Student: The target is a peptidase MA superfamily protein from Pseudonocardiaceae.

Target sequence: MTLVLAFPSIAATTCPRCYGLVPVEDGLYAEPDVSDVDRQRLVSLYREANQRVTDFYGERRGRPIVLACSTPECYSRVGGGGERGVAVLGRAVMLSPRGLDPVIAAHELSHTELHARLGSGQVPQWFDEGLAVLVADDPRFLLPRTSPDRCRTDTQEPLPQTLDEWLRAASADEQMYGKAACRVHRWAAAHGGPRAVVDLLDRLSRGERFTG

Starting nanobody, numbered sequentially like the target: QVQLVESGGGSVQAGGSLRLSCAASGSTLFINVMGWFRQAPGKEREGVAALHTDTGKTYYADSVKGRFTVSLDNAKNTVYLQMNSLKPEDTALYYCAADNKYGYDRLSESDYFYWGQGTQVTVSA

The two are predicted to dock like this:
């Protein structure tokens, strides 16, 4: 059972203005009192994050909104916790002050795009998270795109299947994101890159079972 | 708005040591990386050292590896550059820089939004 803190997040992502957030750009909401300089940086990170998702997936199927909090009080008010960012109901993103970064934002936006493409289809949690790292081009867990093998960490052990298993494993092993990203990267590289991933998601959305 | 103030520059003989400081003030919520750059007369500004403020991961230019150490005092929002075994070719104006973006190579000046005014380091033979 998920913590009750999710109720404020559902309300805030449904009505950002009810929680004191104002539109800054189409799909982006922030506190009204951020400076002009900080506002420009929020718009820049939002556009960069969306560009990373579009570069991987191509034409977007999701239309997520993003709530960007520049203060811990804002993030707590919308139902956020200790994480840097979170995707809510697969169609909205909340970013904490520590998550105001194009890599973190792209990671969460990947979840929303994946969900939009899957419809009623399903993937293991490790695939969802590993794909998000790959889409974000996260330098903490991947080597540069110029590397033929982008894995920093590899494992032959089974990876977490459910959200609960993922949360426990990732909190206990700081390399978990890298392990998941490596497995997704190698699958994609062997099957034709991002296009192969998009084709897989389309097949899963039509009822094919995940086997990767 | 973030302000960066460098200090600790000066003159030293070759083989000597200096420690530069860079204090960040204002909003630091967008600061995930801090770095040091230098510009010698007639040359382009080049990256020297950098670190991620949350993980402590560091990066160094090849020309300073083993001689320079970058470190962070989280309590004071201050990054340091310890410069040992200084050479005349280390003579330059040293700049502190900061940004929010994670990246593979944090030694490019285009990676940074906030910049200090610089502090002079002069190494005599």
């Amino acid at each position: 059972m998920t913590l009750v803190l999710a109720f404020p997040s559902i309300a805030a992502t449904t009505c950002p203005r009810c929680y004191g957030l104002v539109p800054v750009e189409d799909g982006l909401y922030a506190e009204p009192d951020v400076s002009d300089v900080d506002r420009q940086r929020l718009v820049s990170l939002y556009r960069e994050a969306n560009q990373r998702v579009t570069d991987f997936y191509g034409e977007r199927r999701g239309r997520p909104i993003v709530l960007a909090c520049s203060t811990p009080e804002c993030y707590s008010r919308v139902g956020g916790g200790g994480e840097r960012g979170v995707a809510v109901l697969g169609r909205a993103v909340m970013l904490s002050p520590r998550g105001l970064d194009p890599v973190i934002a792209a990671h969460e936006l990947s979840h929303t795009e994946l969900h939009a493409r899957l419809g009623s289809g399903q993937v293991p949690q490790w695939f969802d998270e590993g794909l998000a790292v790959l889409v974000a081009d996260d330098p903490r867990f991947l080597l540069p795109r110029t590397s033929p093998d982008r894995c920093r960490t590899d494992t032959q052990e089974p990876l977490p299947q459910t959200l609960d298993e993922w949360l426990r494993a990732a909190s206990a092993d700081e390399q978990m994101y890298g392990k998941a990203a490596c497995r997704v990267h190698r699958w994609a590289a062997a099957h034709g890159g991002p296009r192969a991933v998009v084709d897989l998601l389309d097949r899963l959305s039509r009822g094919e079972r995940f086997t990767g | 708005q973030v302000q960066l103030v460098e200090s600790g520059g000066g003159s030293v003989q070759a083989g000597g040591s200096l420690r530069l400081s860079c204090a960040a003030s204002g909003s630091t919520l967008f600061i995930n990386v801090m770095g040091w750059f230098r510009q010698a007369p007639g040359k382009e500004r080049e990256g020297v050292a950098a670190l991620h403020t949350d993980t402590g991961k560091t990066y160094y230019a090849d020309s300073v590896k083993g001689r320079f150490t970058v470190s962070l005092d989280n309590a004071k929002n201050t990054v340091y550059l310890q410069m040992n075994s200084l050479k005349p070719e280390d003579t330059a104006l040293y700049y502190c820089a900061a940004d929010n973006k994670y990246g593979y190579d944090r030694l490019s000046e285009s990676d940074y939004f906030y910049w200090g005014q610089g502090t002079q380091v002069t190494v005599s033979a």

Tutor: All structures and binding outcomes here are computed predictions, not laboratory measurements.

Student: What happens with aspartate in place of the binder's Phe113, in CDR3?

Tutor: Predicted binding is reduced, so the starting design remains the incumbent. Phe113 rests against the target's Val37 and Arg41, whereas the variant cannot be placed reliably. A nonpolar face seems more useful here than a charge complementary to arginine.

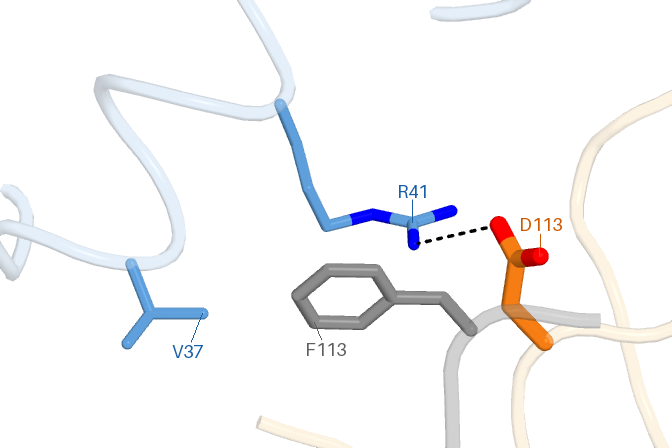
Aspartate (orange) in place of Phe113 (gray), with target Val37 and Arg41 (blue). Only one of the repeated predictions is pictured each time, with dashes for its possible hydrogen bonds; some don't hold up in repeat predictions, and the text doesn't count them.

Student: And glycine in place of Lys101, also in CDR3?

Tutor: It outperforms in silico and becomes the incumbent. Lysine forms a salt bridge with target Glu48 and contacts Pro102, while glycine only grazes the target. The binder's Tyr102 also loses a backbone hydrogen bond to target Asp101. These losses don't explain the gain, though glycine's flexibility may help the loop settle.

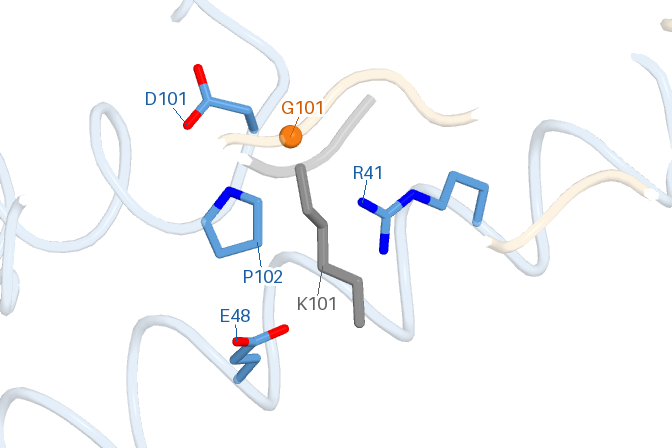
Glycine in place of Lys101, with target Arg41, Glu48, Asp101 and Pro102.

Student: What about lysine in place of Asn32, in CDR1?

Tutor: The predicted effect is positive, and lysine stays. Asparagine has no consistent partner, but lysine hydrogen-bonds to the backbone of target Arg98 and lies against Asp101, plausibly suiting its reach and positive charge.

The binder also shifts. Its Ser27, Leu29 and Phe30 gain contacts with target Asp38, Leu100 and Arg41, respectively, while its Asp99 and Asn100 lose their polar links to Arg41.

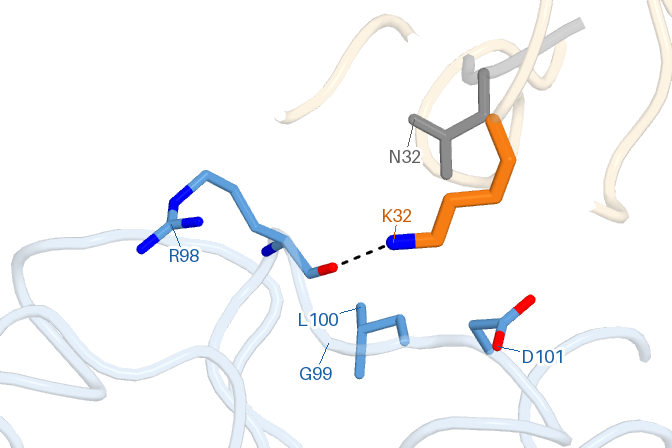
Lysine in place of Asn32, with target Arg98, Gly99, Leu100 and Asp101.

Student: How does leucine in place of Gly103, in CDR3, fare?

Tutor: The calculation favors it, and it joins the incumbent. Like glycine, leucine only brushes target Pro139. However, the binder's neighboring Tyr102 gains packing against target Asp101, Ile104 and Pro139, so leucine may work indirectly, steadying the loop.

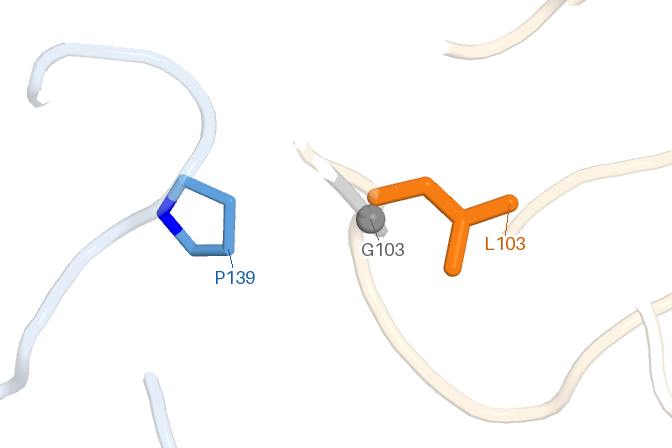
Leucine in place of Gly103, with target Pro139.

Student: Next door, what about lysine in place of Tyr104?

Tutor: Predicted binding is sharply reduced, and tyrosine is retained. It lies against target Pro139, Leu142, Leu143 and Pro144, hydrogen-bonds to Asp137, and makes a backbone hydrogen bond with Arg152. Lysine finds no lasting contact, and the binder sits differently. A flexible, charged chain is probably a poor substitute for a ring on this nonpolar patch.

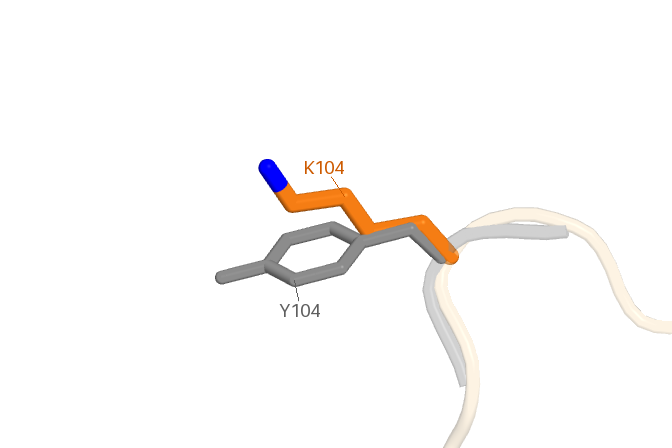
Lysine in place of Tyr104, with the earlier binder laid onto the new pose.

Student: And arginine in place of Phe30, in CDR1?

Tutor: It is strongly disfavored by the calculation, so the incumbent stands. Phenylalanine nestles among target Asp38, Arg41, Leu42, Leu45 and Leu100. With arginine, no dependable binding arrangement emerges. Burying a charge among leucines, beside another arginine, is likely costly.

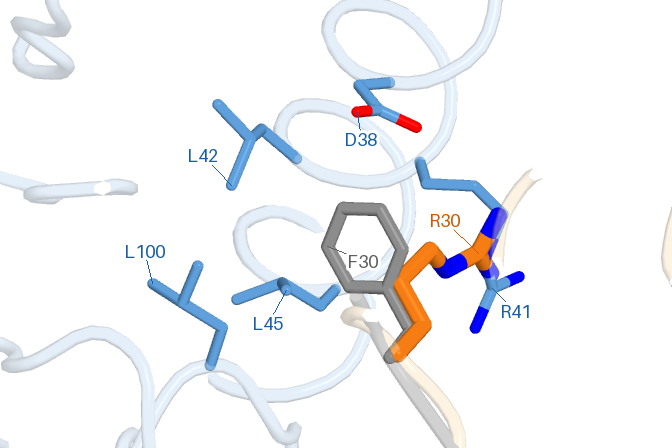
Arginine in place of Phe30, laid onto the earlier pose, with target Asp38, Arg41, Leu42, Leu45 and Leu100.

Student: What does leucine in place of Thr55 do in CDR2?

Tutor: It underperforms in silico and is dropped. Threonine skims target Arg84, whereas leucine presses against Arg84 and Arg140, and the binder's Asp54 gains a backbone hydrogen bond to Arg84. But its Lys32 loses the bond to target Arg98, and its Lys57 loses a salt bridge with target Glu174. Those losses may outweigh the added packing.

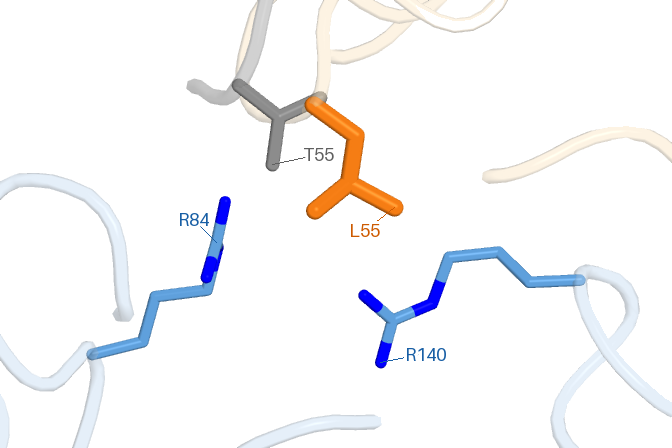
Leucine in place of Thr55, with target Arg84 and Arg140.

Student: How about tryptophan in place of Tyr102, in CDR3?

Tutor: That is predicted to impair binding, so tyrosine stays. Both rings contact target Asp101, Val103, Ile104 and Arg140, but tryptophan misses Pro139. The binder's Ser27, Leu29 and Lys32 also lose their links to target Asp38, Ser70 and Arg98, respectively. The larger ring perhaps nudges CDR1 out of position.

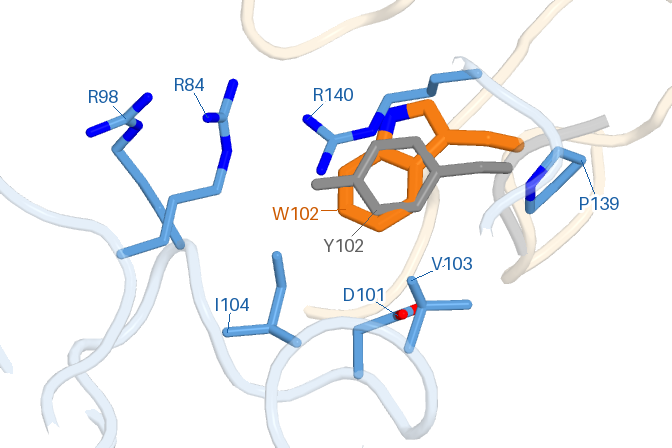
Tryptophan in place of Tyr102, with target Arg84, Arg98, Asp101, Val103, Ile104, Pro139 and Arg140.

Student: And glutamine in place of Ser27, in CDR1?

Tutor: The predicted effect is strongly negative, and serine remains. It hydrogen-bonds to target Asp38, while glutamine merely grazes Val37 and Arg41. The binder shifts, pulling its Leu29 off target Ser70 and Leu100, and its Phe30 off Asp38. Glutamine can donate hydrogen bonds too, but seems too long here.

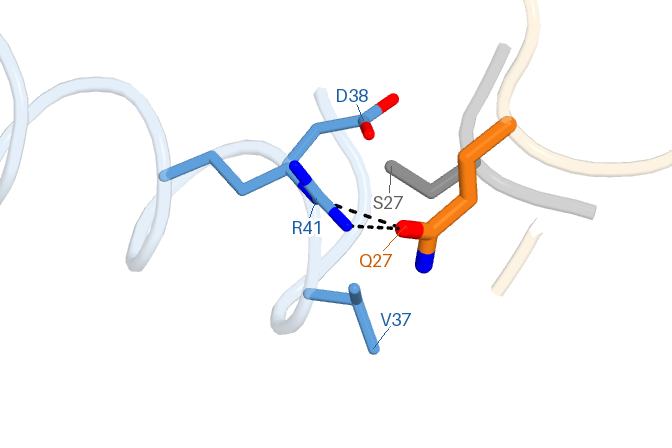
Glutamine in place of Ser27, with target Val37, Asp38 and Arg41.

Student: What happens with methionine in place of Phe30?

Tutor: It underperforms badly in silico, leaving the incumbent as it is. Phenylalanine's fit among the target's leucines gives way to an uncertain placement of the binder. Since methionine is also nonpolar, the site appears to need a flat, rigid shape as well.

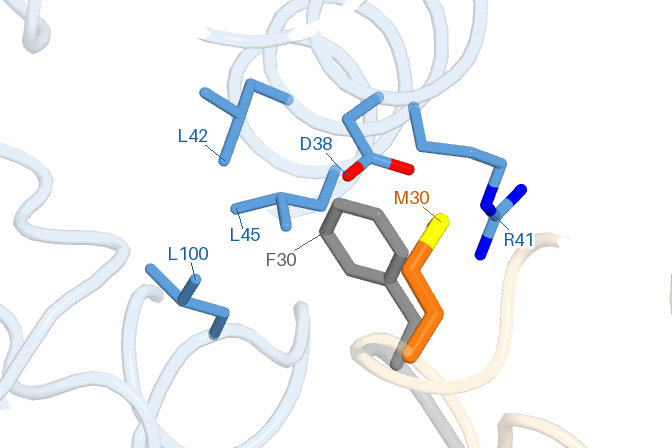
Methionine in place of Phe30, laid onto the earlier pose, with target Asp38, Arg41, Leu42, Leu45 and Leu100.

Student: And tryptophan in place of Phe30?

Tutor: Predicted binding is reduced, though less severely, and phenylalanine stays. Tryptophan contacts the same target residues and adds a hydrogen bond to Asp38. However, the binder's Ser27 loses its own bond to Asp38, and its Leu29 leaves target Ser70 and Leu100. An aromatic ring seems to suit the site, but this one may crowd its neighbors.

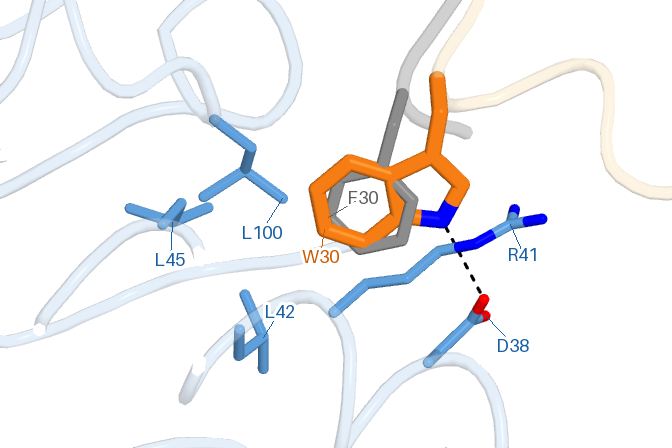
Tryptophan in place of Phe30, with target Asp38, Arg41, Leu42, Leu45 and Leu100.

Student: What about two replacements together, tyrosine in place of His52 in CDR2 and glutamate in place of Asp111 in CDR3?

Tutor: Predicted binding is improved, and both enter the incumbent. Tyrosine, like histidine, lies against target Arg140, and neither acidic residue at 111 engages the target consistently. The binder's Lys32 gains a salt bridge with target Asp101, while its Tyr102 loses contact with that aspartate. The bridge may help, but neither replacement can be credited alone.

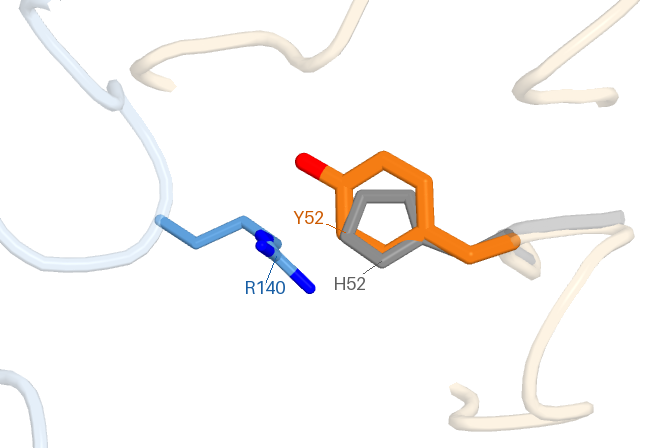
Tyrosine in place of His52, with target Arg140.

Student: On this incumbent, how does methionine in place of Phe30 fare?

Tutor: Again the calculation strongly disfavors it, and it is discarded. Phenylalanine holds the same contacts as before, while the variant has no trustworthy placement. The latest replacements apparently don't make that ring dispensable.

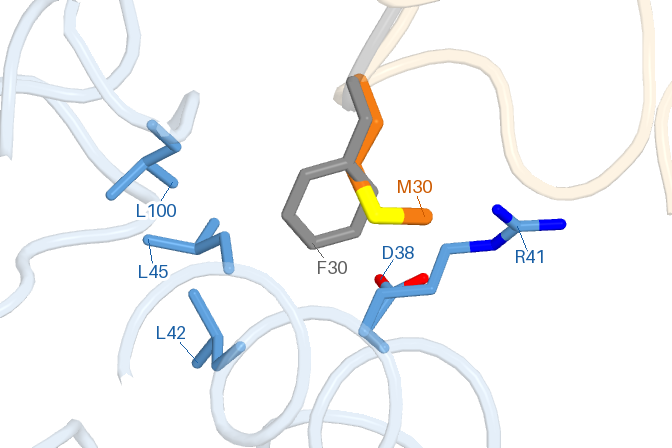
Methionine in place of Phe30, laid onto the incumbent's pose, with target Asp38, Arg41, Leu42, Leu45 and Leu100.

Student: And leucine in place of Lys57, in CDR2?

Tutor: It is predicted to impair binding severely, so lysine is kept. Leucine cannot form lysine's salt bridge with target Glu174, and the binder's position becomes uncertain. That charge pair probably helps anchor CDR2.

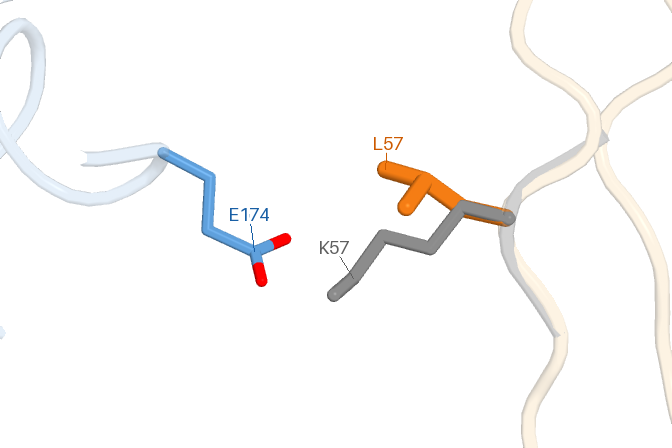
Leucine in place of Lys57, laid onto the earlier pose, with target Glu174.

Student: What about glycine in place of Ser27?

Tutor: The predicted effect is negative, though milder than with glutamine, and serine stays. Glycine has no hydroxyl to bond with target Asp38 and only brushes it. Together, these trials suggest a need for a short hydrogen-bond donor.

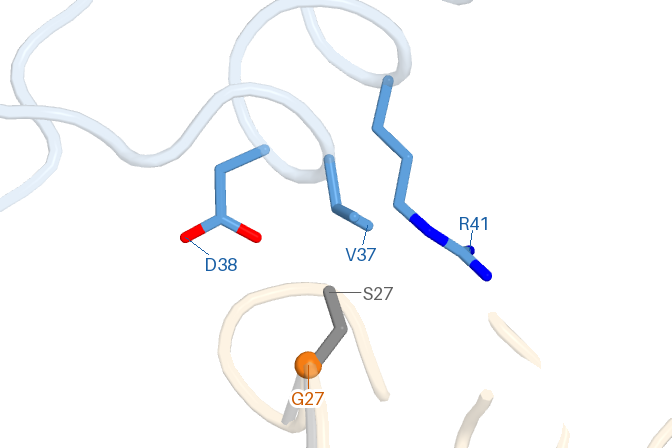
Glycine in place of Ser27, with target Val37, Asp38 and Arg41.

Student: Which design is best overall?

Tutor: The incumbent carrying Lys32, Tyr52, Gly101, Leu103 and Glu111. Its predicted binding is greatly improved over the start, and its interface is modelled with confidence.

Final sequence: QVQLVESGGGSVQAGGSLRLSCAASGSTLFIKVMGWFRQAPGKEREGVAALYTDTGKTYYADSVKGRFTVSLDNAKNTVYLQMNSLKPEDTALYYCAADNGYLYDRLSESEYFYWGQGTQVTVSA

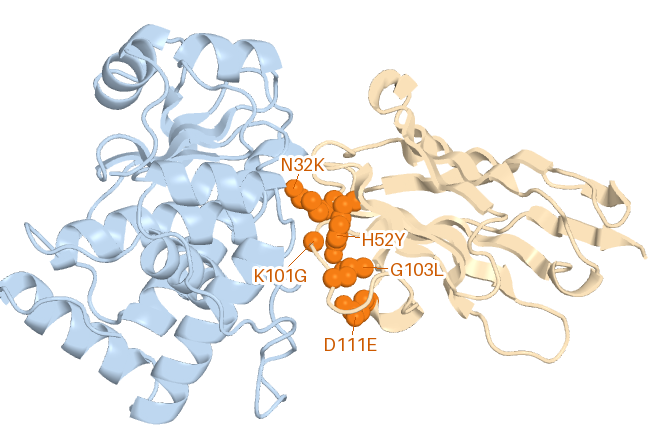
The final complex, with the target pale blue, the binder pale orange and side chains that differ from the start as orange spheres.

Student: So what does this target want from a binder?

Tutor: The predictions favor well-fitted aromatic rings: Phe30 among the target's Leu42, Leu45 and Leu100, Tyr102 against its Val103 and Ile104, and Tyr104 along its loop from Pro139 to Pro144. Around these, they favor a short donor at binder position 27 for target Asp38, and lysines at 32 and 57 for target Asp101 and Glu174. In CDR3, Gly101 and Leu103 are preferred despite little direct contact.

They disfavor charged replacements at binder positions 30, 104 and 113, methionine at 30, and removing the charge at 57. Extra bulk at 27, 30, 55 or 102 is also best avoided, since even where it adds a local contact, it costs others elsewhere.